# A helical minibinder against a WXG100 protein

The starting design was a 73-residue minibinder whose two helices lay along the helices of its target, a WXG100 family type VII secretion target from Micromonospora. Binding was never measured; every structure and effect described here came from computation.

Target sequence: MATPYHADHATLRVAADRVRATHDDLGSELRRVGGAVDELAETWSGAGASKYQDLVRRWRHDVERLLEELHVMAEMLDRSAAGQQDSDEGELTALRRVVDALNPPPEAES

Starting design: MEELIELLEKWYERFESPHDDFIREIKKEYMKTPKDDPEKAEGLEELLEILEEFAKKSTKRIKKLIKKLEKII

Structure prediction before any mutation:
């Protein structure tokens, strides 16, 4: 019932595989969308094209960063399953790293 | 493992927002292209269809991922 480290190694490995599969699926779809976005940008010129390029850059940056966070999450889960389960501190550190990768500090710092 | 599911739900909310913002801005650009460039207007409509389909597929995949993780845990 209770595990010594919150989750079994096998459970963490399966979770990593599921997250990785989703990352791959979304990445493939995102690359297809990005290709269409790039093709349309090539057919446009003038001031509208500049606005469009700015929108594309912002969108691509945000979604690629979020996909990288998902990839890091899968990597951290896999590492937890493979070797970081020797201590509670190691497991908490791995989860903390996933949290930090998915929720970077807010830009509200002054 | 509940923490993992919460992280994925928060991740999805962050993932969906930029995509919705992009669609909204593309719709604005479409509205600004009344007669100047019919090829641009057609391209923007095709892009909107692609983006909306991607958003639907992404939602389905993320919900499926969360459901699978709940079963494993």
């Amino acid at each position: 019932m209770a595990t010594p480290y919150h989750a079994d190694h096998a459970t963490l490995r399966v979770a990593a595989d599921r997250v990785r599969a989703t990352h791959d699926d979304l990445g493939s779809e995102l690359r297809r969308v990005g290709g269409a976005v790039d093709e349309l940008a090539e057919t446009w010129s003038g001031a509208g094209a500049s606005k469009y390029q700015d929108l594309v850059r912002r969108w691509r940056h945000d979604v690629e960063r979020l996909l990288e966070e998902l990839h890091v999450m899968a990597e951290m889960l896999d590492r937890s399953a493979a070797g970081q389960q020797d201590s509670d501190e190691g497991e908490l550190t791995a989860l903390r790293r996933v949290v930090d990768a998915l929720n970077p500090p807010p830009e509200a710092e002054s | 493992m509940e923490e993992l599911i919460e992280l994925l739900e928060k991740w999805y909310e962050r993932f969906e927002s930029p995509h919705d913002d992009f669609i909204r801005e593309i719709k604005k650009e479409y509205m600004k292209t009344p007669k100047d460039d019919p090829e641009k207007a057609e391209g923007l409509e095709e892009l909107l269809e692609i983006l909306e389909e991607f958003a639907k597929k992404s939602t389905k995949r993320i919900k499926k991922l969360i459901k699978k993780l709940e079963k494993i845990i």

On helix 1, F22 sat against target L55, V56 and W59. On helix 2, L47 met target V37, L40 and Y52, F54 covered target L30 and V33, and R61 formed salt bridges with target D25 and E29. Throughout, residues belong to the binder unless marked as the target's.

## The middle and start of helix 2

In round 1, there was reason to expect that P18H, L47M and L51Y made binding weaker. Y51 gained a hydrogen bond to target W59, but H18 lost target L66, M47 lost target Y52, and the pose shifted. The lost nonpolar contacts may have outweighed the new bond, and the starting design remained the running best.

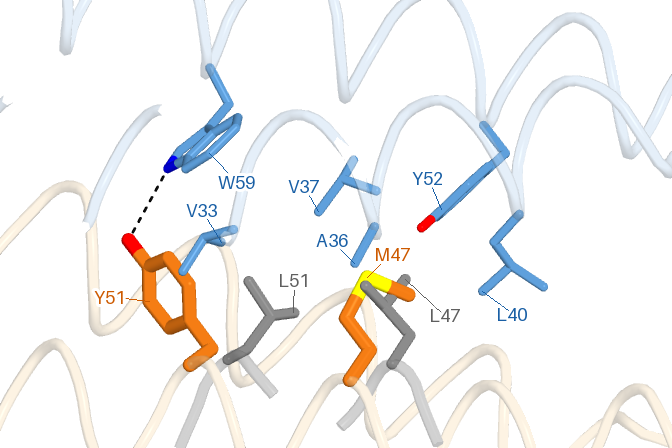
L47M and L51Y near target V37, Y52 and W59, with old side chains gray, new ones orange and target residues blue. These views use one predicted model apiece and draw its polar contacts as dashes; the discussion ignores those that don't recur across predictions.

Introduced into the binder in round 2, K40I gave an improved predicted affinity. Lysine had rested against target W44, while isoleucine reached target T43 as well. A branched, uncharged side chain probably suited the tryptophan's surroundings better, and it was kept.

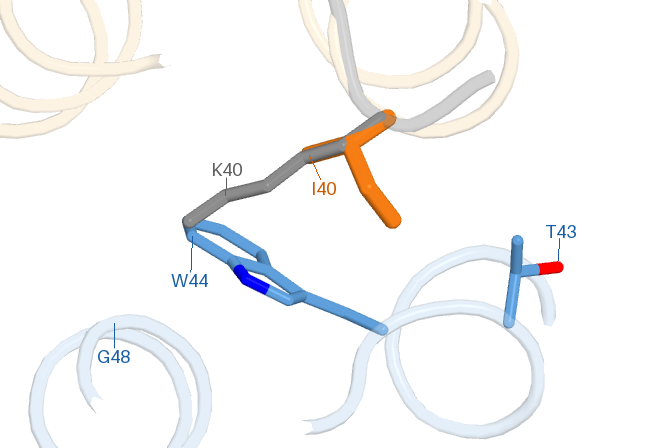
K40I beside target T43, W44 and G48.

## Along both helices

Following L7Q, W11I and K32E in round 3, the binder was predicted to bind more tightly. Q7 only grazed a hydrophobic target patch that leucine had occupied, I11 gave up tryptophan's hydrogen bond to the backbone of target L66, and position 32 had no lasting contact before or after. Binder E29 newly met target W44, but the contacts did not readily explain the gain. All three were carried forward.

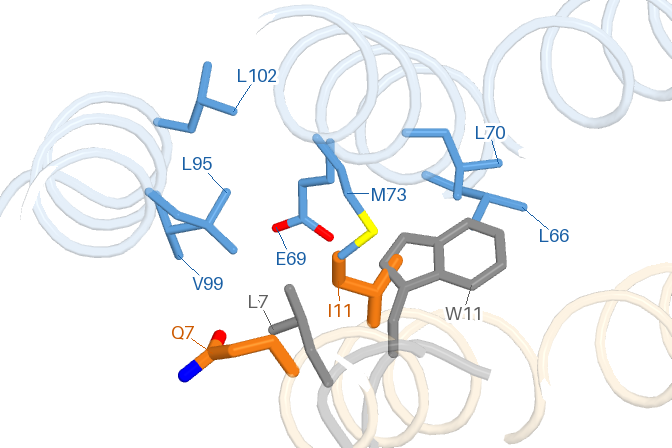
W11I and L7Q near target L66, E69, M73 and V99.

Under L47W, I50A and I72H in round 4, the computed affinity moved sharply downward. W47 traded target A36 for target V56, A50 scarcely reached target V33, and H72 lost target A15. Added bulk at one site and thinner hydrophobic cover at the others may both have mattered. None was kept.

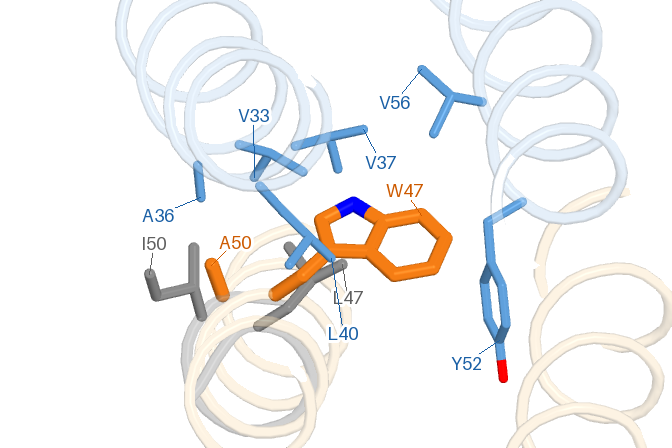
L47W and I50A among target V33, A36, V37, Y52 and V56.

In round 5, E3N, E29V, K57Q and I72F were expected to make binding weaker. F72 added target V14, but the other substitutions removed salt bridges to target R96, K51 and E29, respectively. Ion pairs that formed elsewhere apparently did not compensate, and the set was dropped.

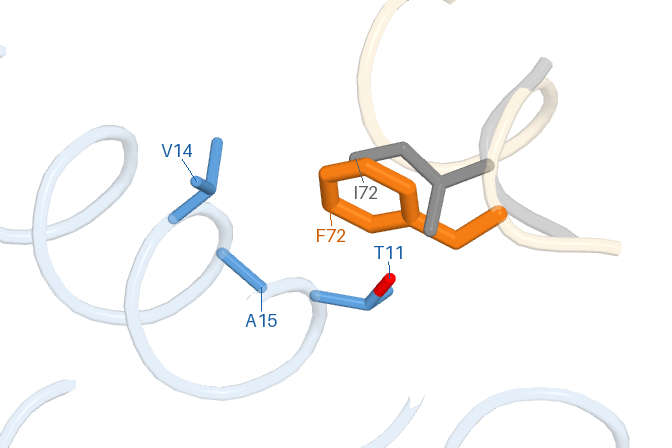
I72F near target T11, V14 and A15, with the old binder laid onto the new pose.

## Around target W59

Introduced alone in round 6, F22W severely compromised the predicted affinity and was discarded. The larger ring stayed on target W59 but left target L55 and V56 for target D62 and V63, hydrogen bonding to the aspartate. H19 also lost its hydrogen bond to target W59, and R14 its salt bridge to target E69. Tryptophan seemingly could not fit where phenylalanine had.

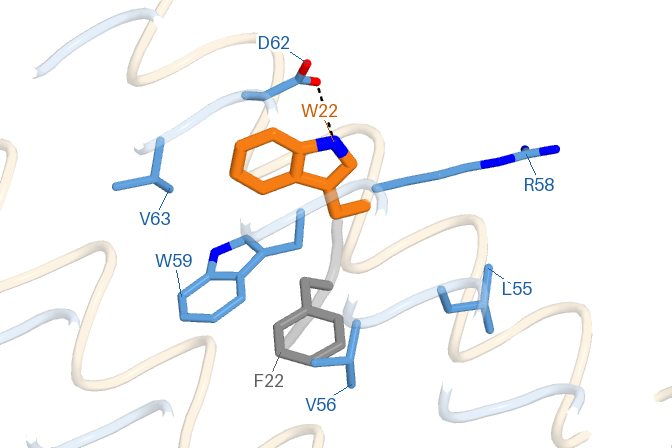
F22W among target L55, V56, W59, D62 and V63.

Following F15Y, F22R, E25N and E29R in round 7, the binder was predicted to bind far less tightly. Y15 preserved the old contacts, but R22 abandoned target L55 and V56 for a salt bridge with target D62. N25 drew back from target L55, and R29 put a positive charge beside target K51, where glutamate had formed an ion pair. Lost hydrophobic contact and repulsion were plausible causes, and the running best stood.

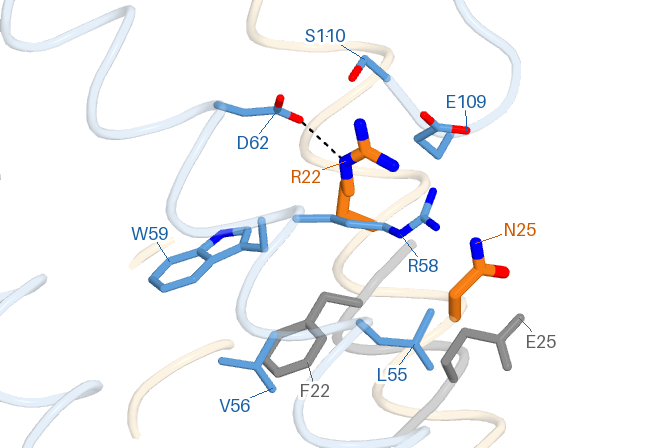
F22R and E25N near target L55, R58, W59 and D62.

## Target L26 and the central hydrophobic surface

Under S58G in round 8, the modelled affinity moved upward. Serine and glycine alike only brushed target L26, so the benefit was probably indirect: far away, Q7 settled against target M73, and I11 against target L70 and M73. Although glycine usually destabilizes a helix, it joined the running best.

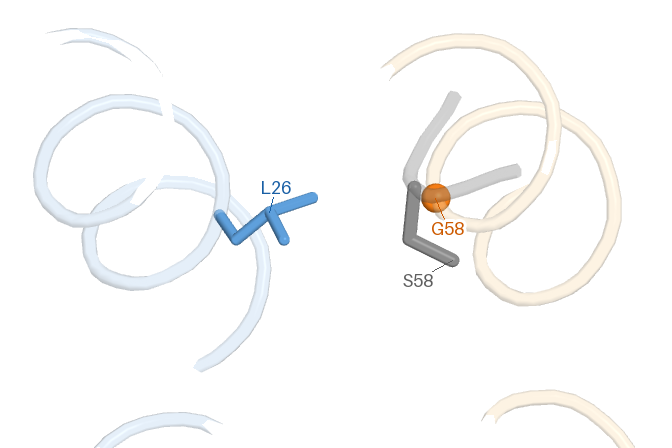
S58G opposite target L26.

In round 9, there was reason to expect that F22L, E29R, I62Y and L69I made binding much weaker. The original residues had touched target W59, K51, L26 and A15, respectively, but the variant could not be placed reliably, so its contacts were unknown. Losing the ring at position 22 was one possible cause, and the set was rejected.

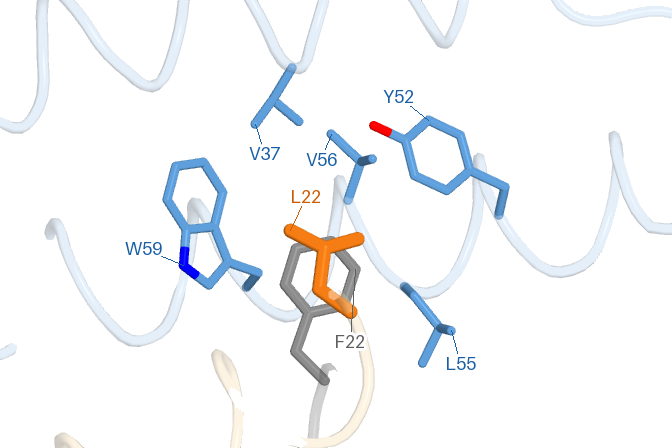
F22L with target V37, L55, V56 and W59.

Introduced in round 10, P18M lowered the predicted affinity and was not kept. Methionine retained proline's contact with target D62 and added target L66, yet F22 slipped off target L55 and V56. Proline often bends a helix, and here it may have helped to seat F22.

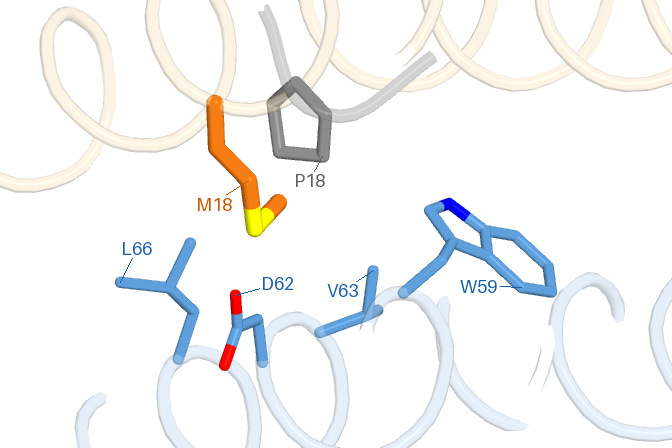
P18M near target W59, D62 and L66.

Following I11E, F22M and L47D in round 11, the binder was expected to bind far less tightly, and no dependable pose emerged. I11 had touched target L70 and M73, F22 target W59, and L47 target A36, V37 and Y52. Burying carboxylates on such surfaces would be costly, although their effect could not be separated from that of F22M. All were discarded.

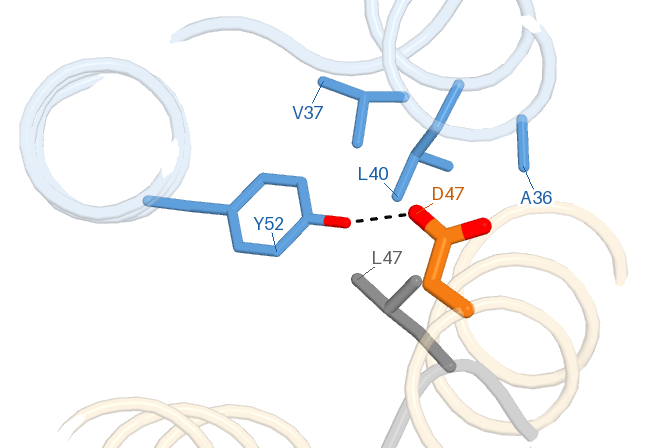
L47D with target A36, V37, L40 and Y52.

## The ends and flanks of the interface

Under E3L in round 12, the computed affinity moved downward. Glutamate had touched target L92 and paired with target R96, whereas leucine met only target L95. The salt bridge appeared to be worth more than the new nonpolar contact, so E3 stayed.

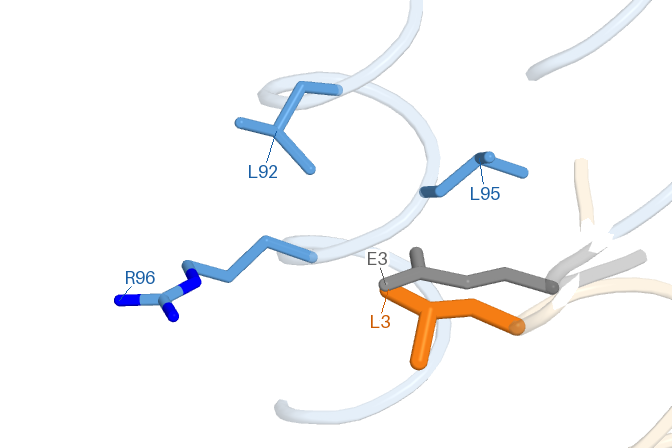
E3L beside target L92, L95 and R96.

In round 13, R61S, I72L and I73L were expected to make binding much weaker. The leucines gained contact around target A15, but serine lost arginine's salt bridge to target D25 and hardly reached target T22 and L26. The pose shifted, suggesting that R61 had helped hold helix 2 in register. The running best was unchanged.

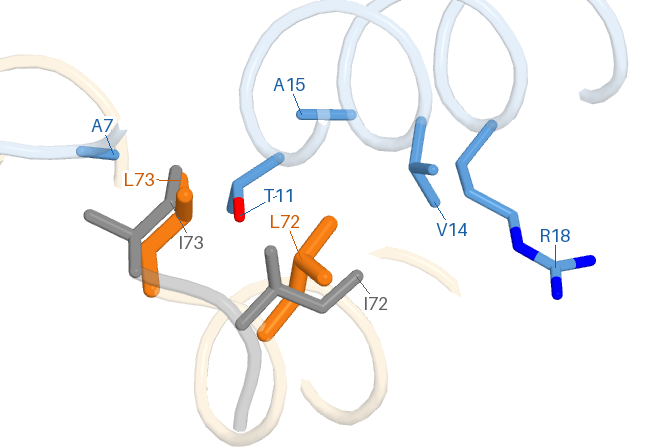
I72L and I73L near target T11, V14 and A15.

Introduced together in round 14, H19I, I40W and K68N gave a greatly reduced predicted affinity and were dropped. I19 nearly lost target W59, and W40 kept target W44 but not target T43. N68 removed a positive charge near target R18, but any relief was apparently outweighed.

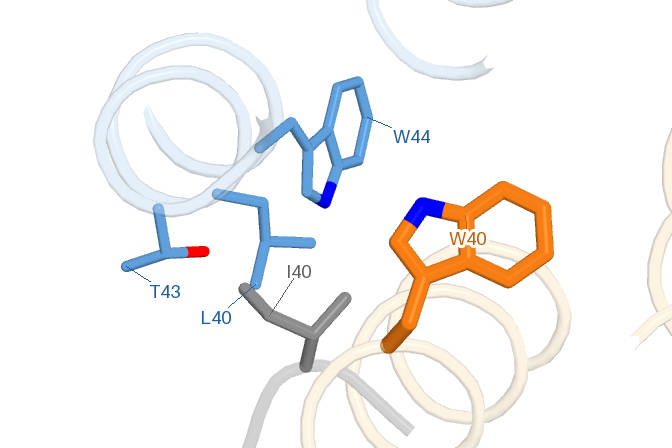
I40W beside target L40, T43 and W44.

Following E3F, R14F and L44I in round 15, the binder was predicted to bind much less tightly. I44 kept leucine's partners, and both phenylalanines found surfaces to lie against, but the salt bridges to target R96 and E69 disappeared. Charge pairing again seemed more valuable than added hydrophobic area, and nothing was carried forward.

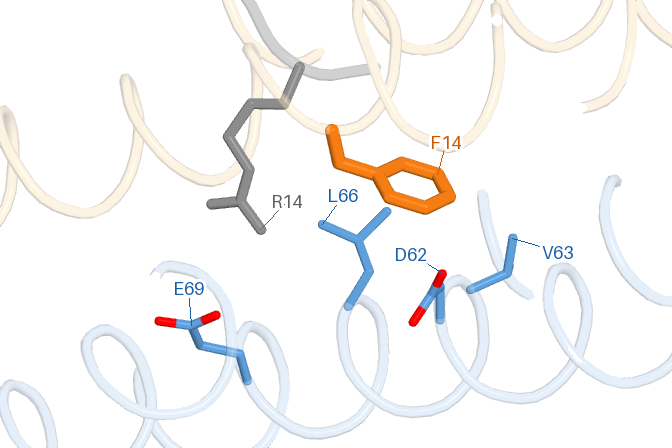
R14F near target D62, V63, L66 and E69.

## From target L30 to the W44 loop

Under E25K, F54E, L65Y and I73L in round 16, the modelled affinity fell steeply, and the set was rejected. The variant's placement was too uncertain to read contacts from. F54 had lain against target E29, L30, V33, W59 and V63, so glutamate there might have suffered both burial and repulsion, though the other substitutions could also have contributed.

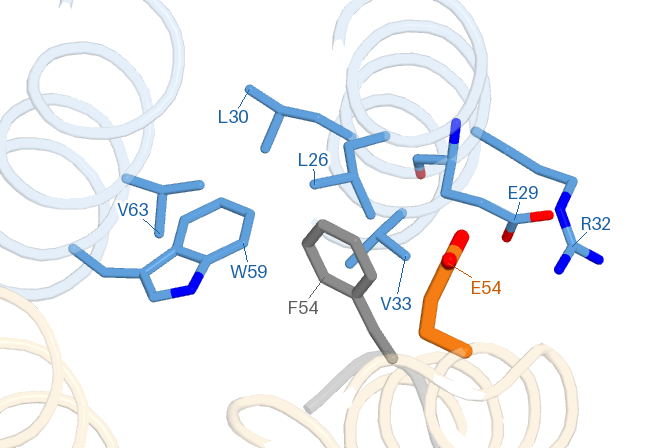
F54E near target E29, L30 and V33, with the variant laid onto the earlier design's pose.

In round 17, there was reason to expect that L4T, E29L, G43M and K68Q made binding stronger. Where glutamate had touched only target K51, L29 also met target W44, G48 and Y52. M43 reached target E39, L40 and T43, where glycine had offered almost nothing. Q68 removed the like charge near target R18, while T4 lost target L77. Fuller hydrophobic cover around the loop plausibly helped, but no substitution was isolated, and all four were kept.

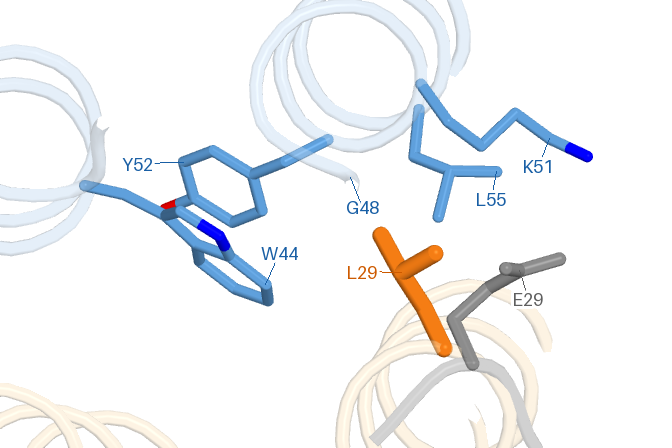
E29L among target W44, G48, K51 and Y52.

## The whole interface

The best design overall came from round 17 and carried L4T, L7Q, W11I, E29L, K32E, K40I, G43M, S58G and K68Q. It was predicted to bind far better than the start, with a confidently modelled interface.

Final design: MEETIEQLEKIYERFESPHDDFIREIKKLYMETPKDDPEIAEMLEELLEILEEFAKKGTKRIKKLIKQLEKII

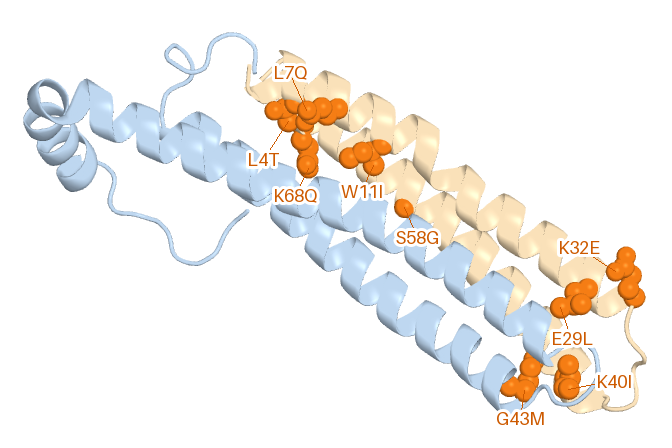
The final complex, with the target pale blue, the binder pale orange and side chains that differ from the start as orange spheres.

The predictions favored a hydrophobic core with phenylalanine at position 22 against target L55, V56 and W59, leucine at 47 against target V37 and Y52, and phenylalanine at 54 against target L30 and V33. Of these, only position 22 was tested alone. Around target W44 they favored isoleucine at 40 and, as part of a group, leucine at 29 and methionine at 43. Proline at 18 and glycine at 58 were preferred to the alternatives tried, perhaps for how they seated the helices.

On the flanks, the predictions favored complementary charges: E3, R14 and R61 had paired with target R96, E69 and D25, although the E3 pair was absent from the final model. They argued against trading those charges for neutral side chains, resizing F22, or placing charged residues in the hydrophobic core.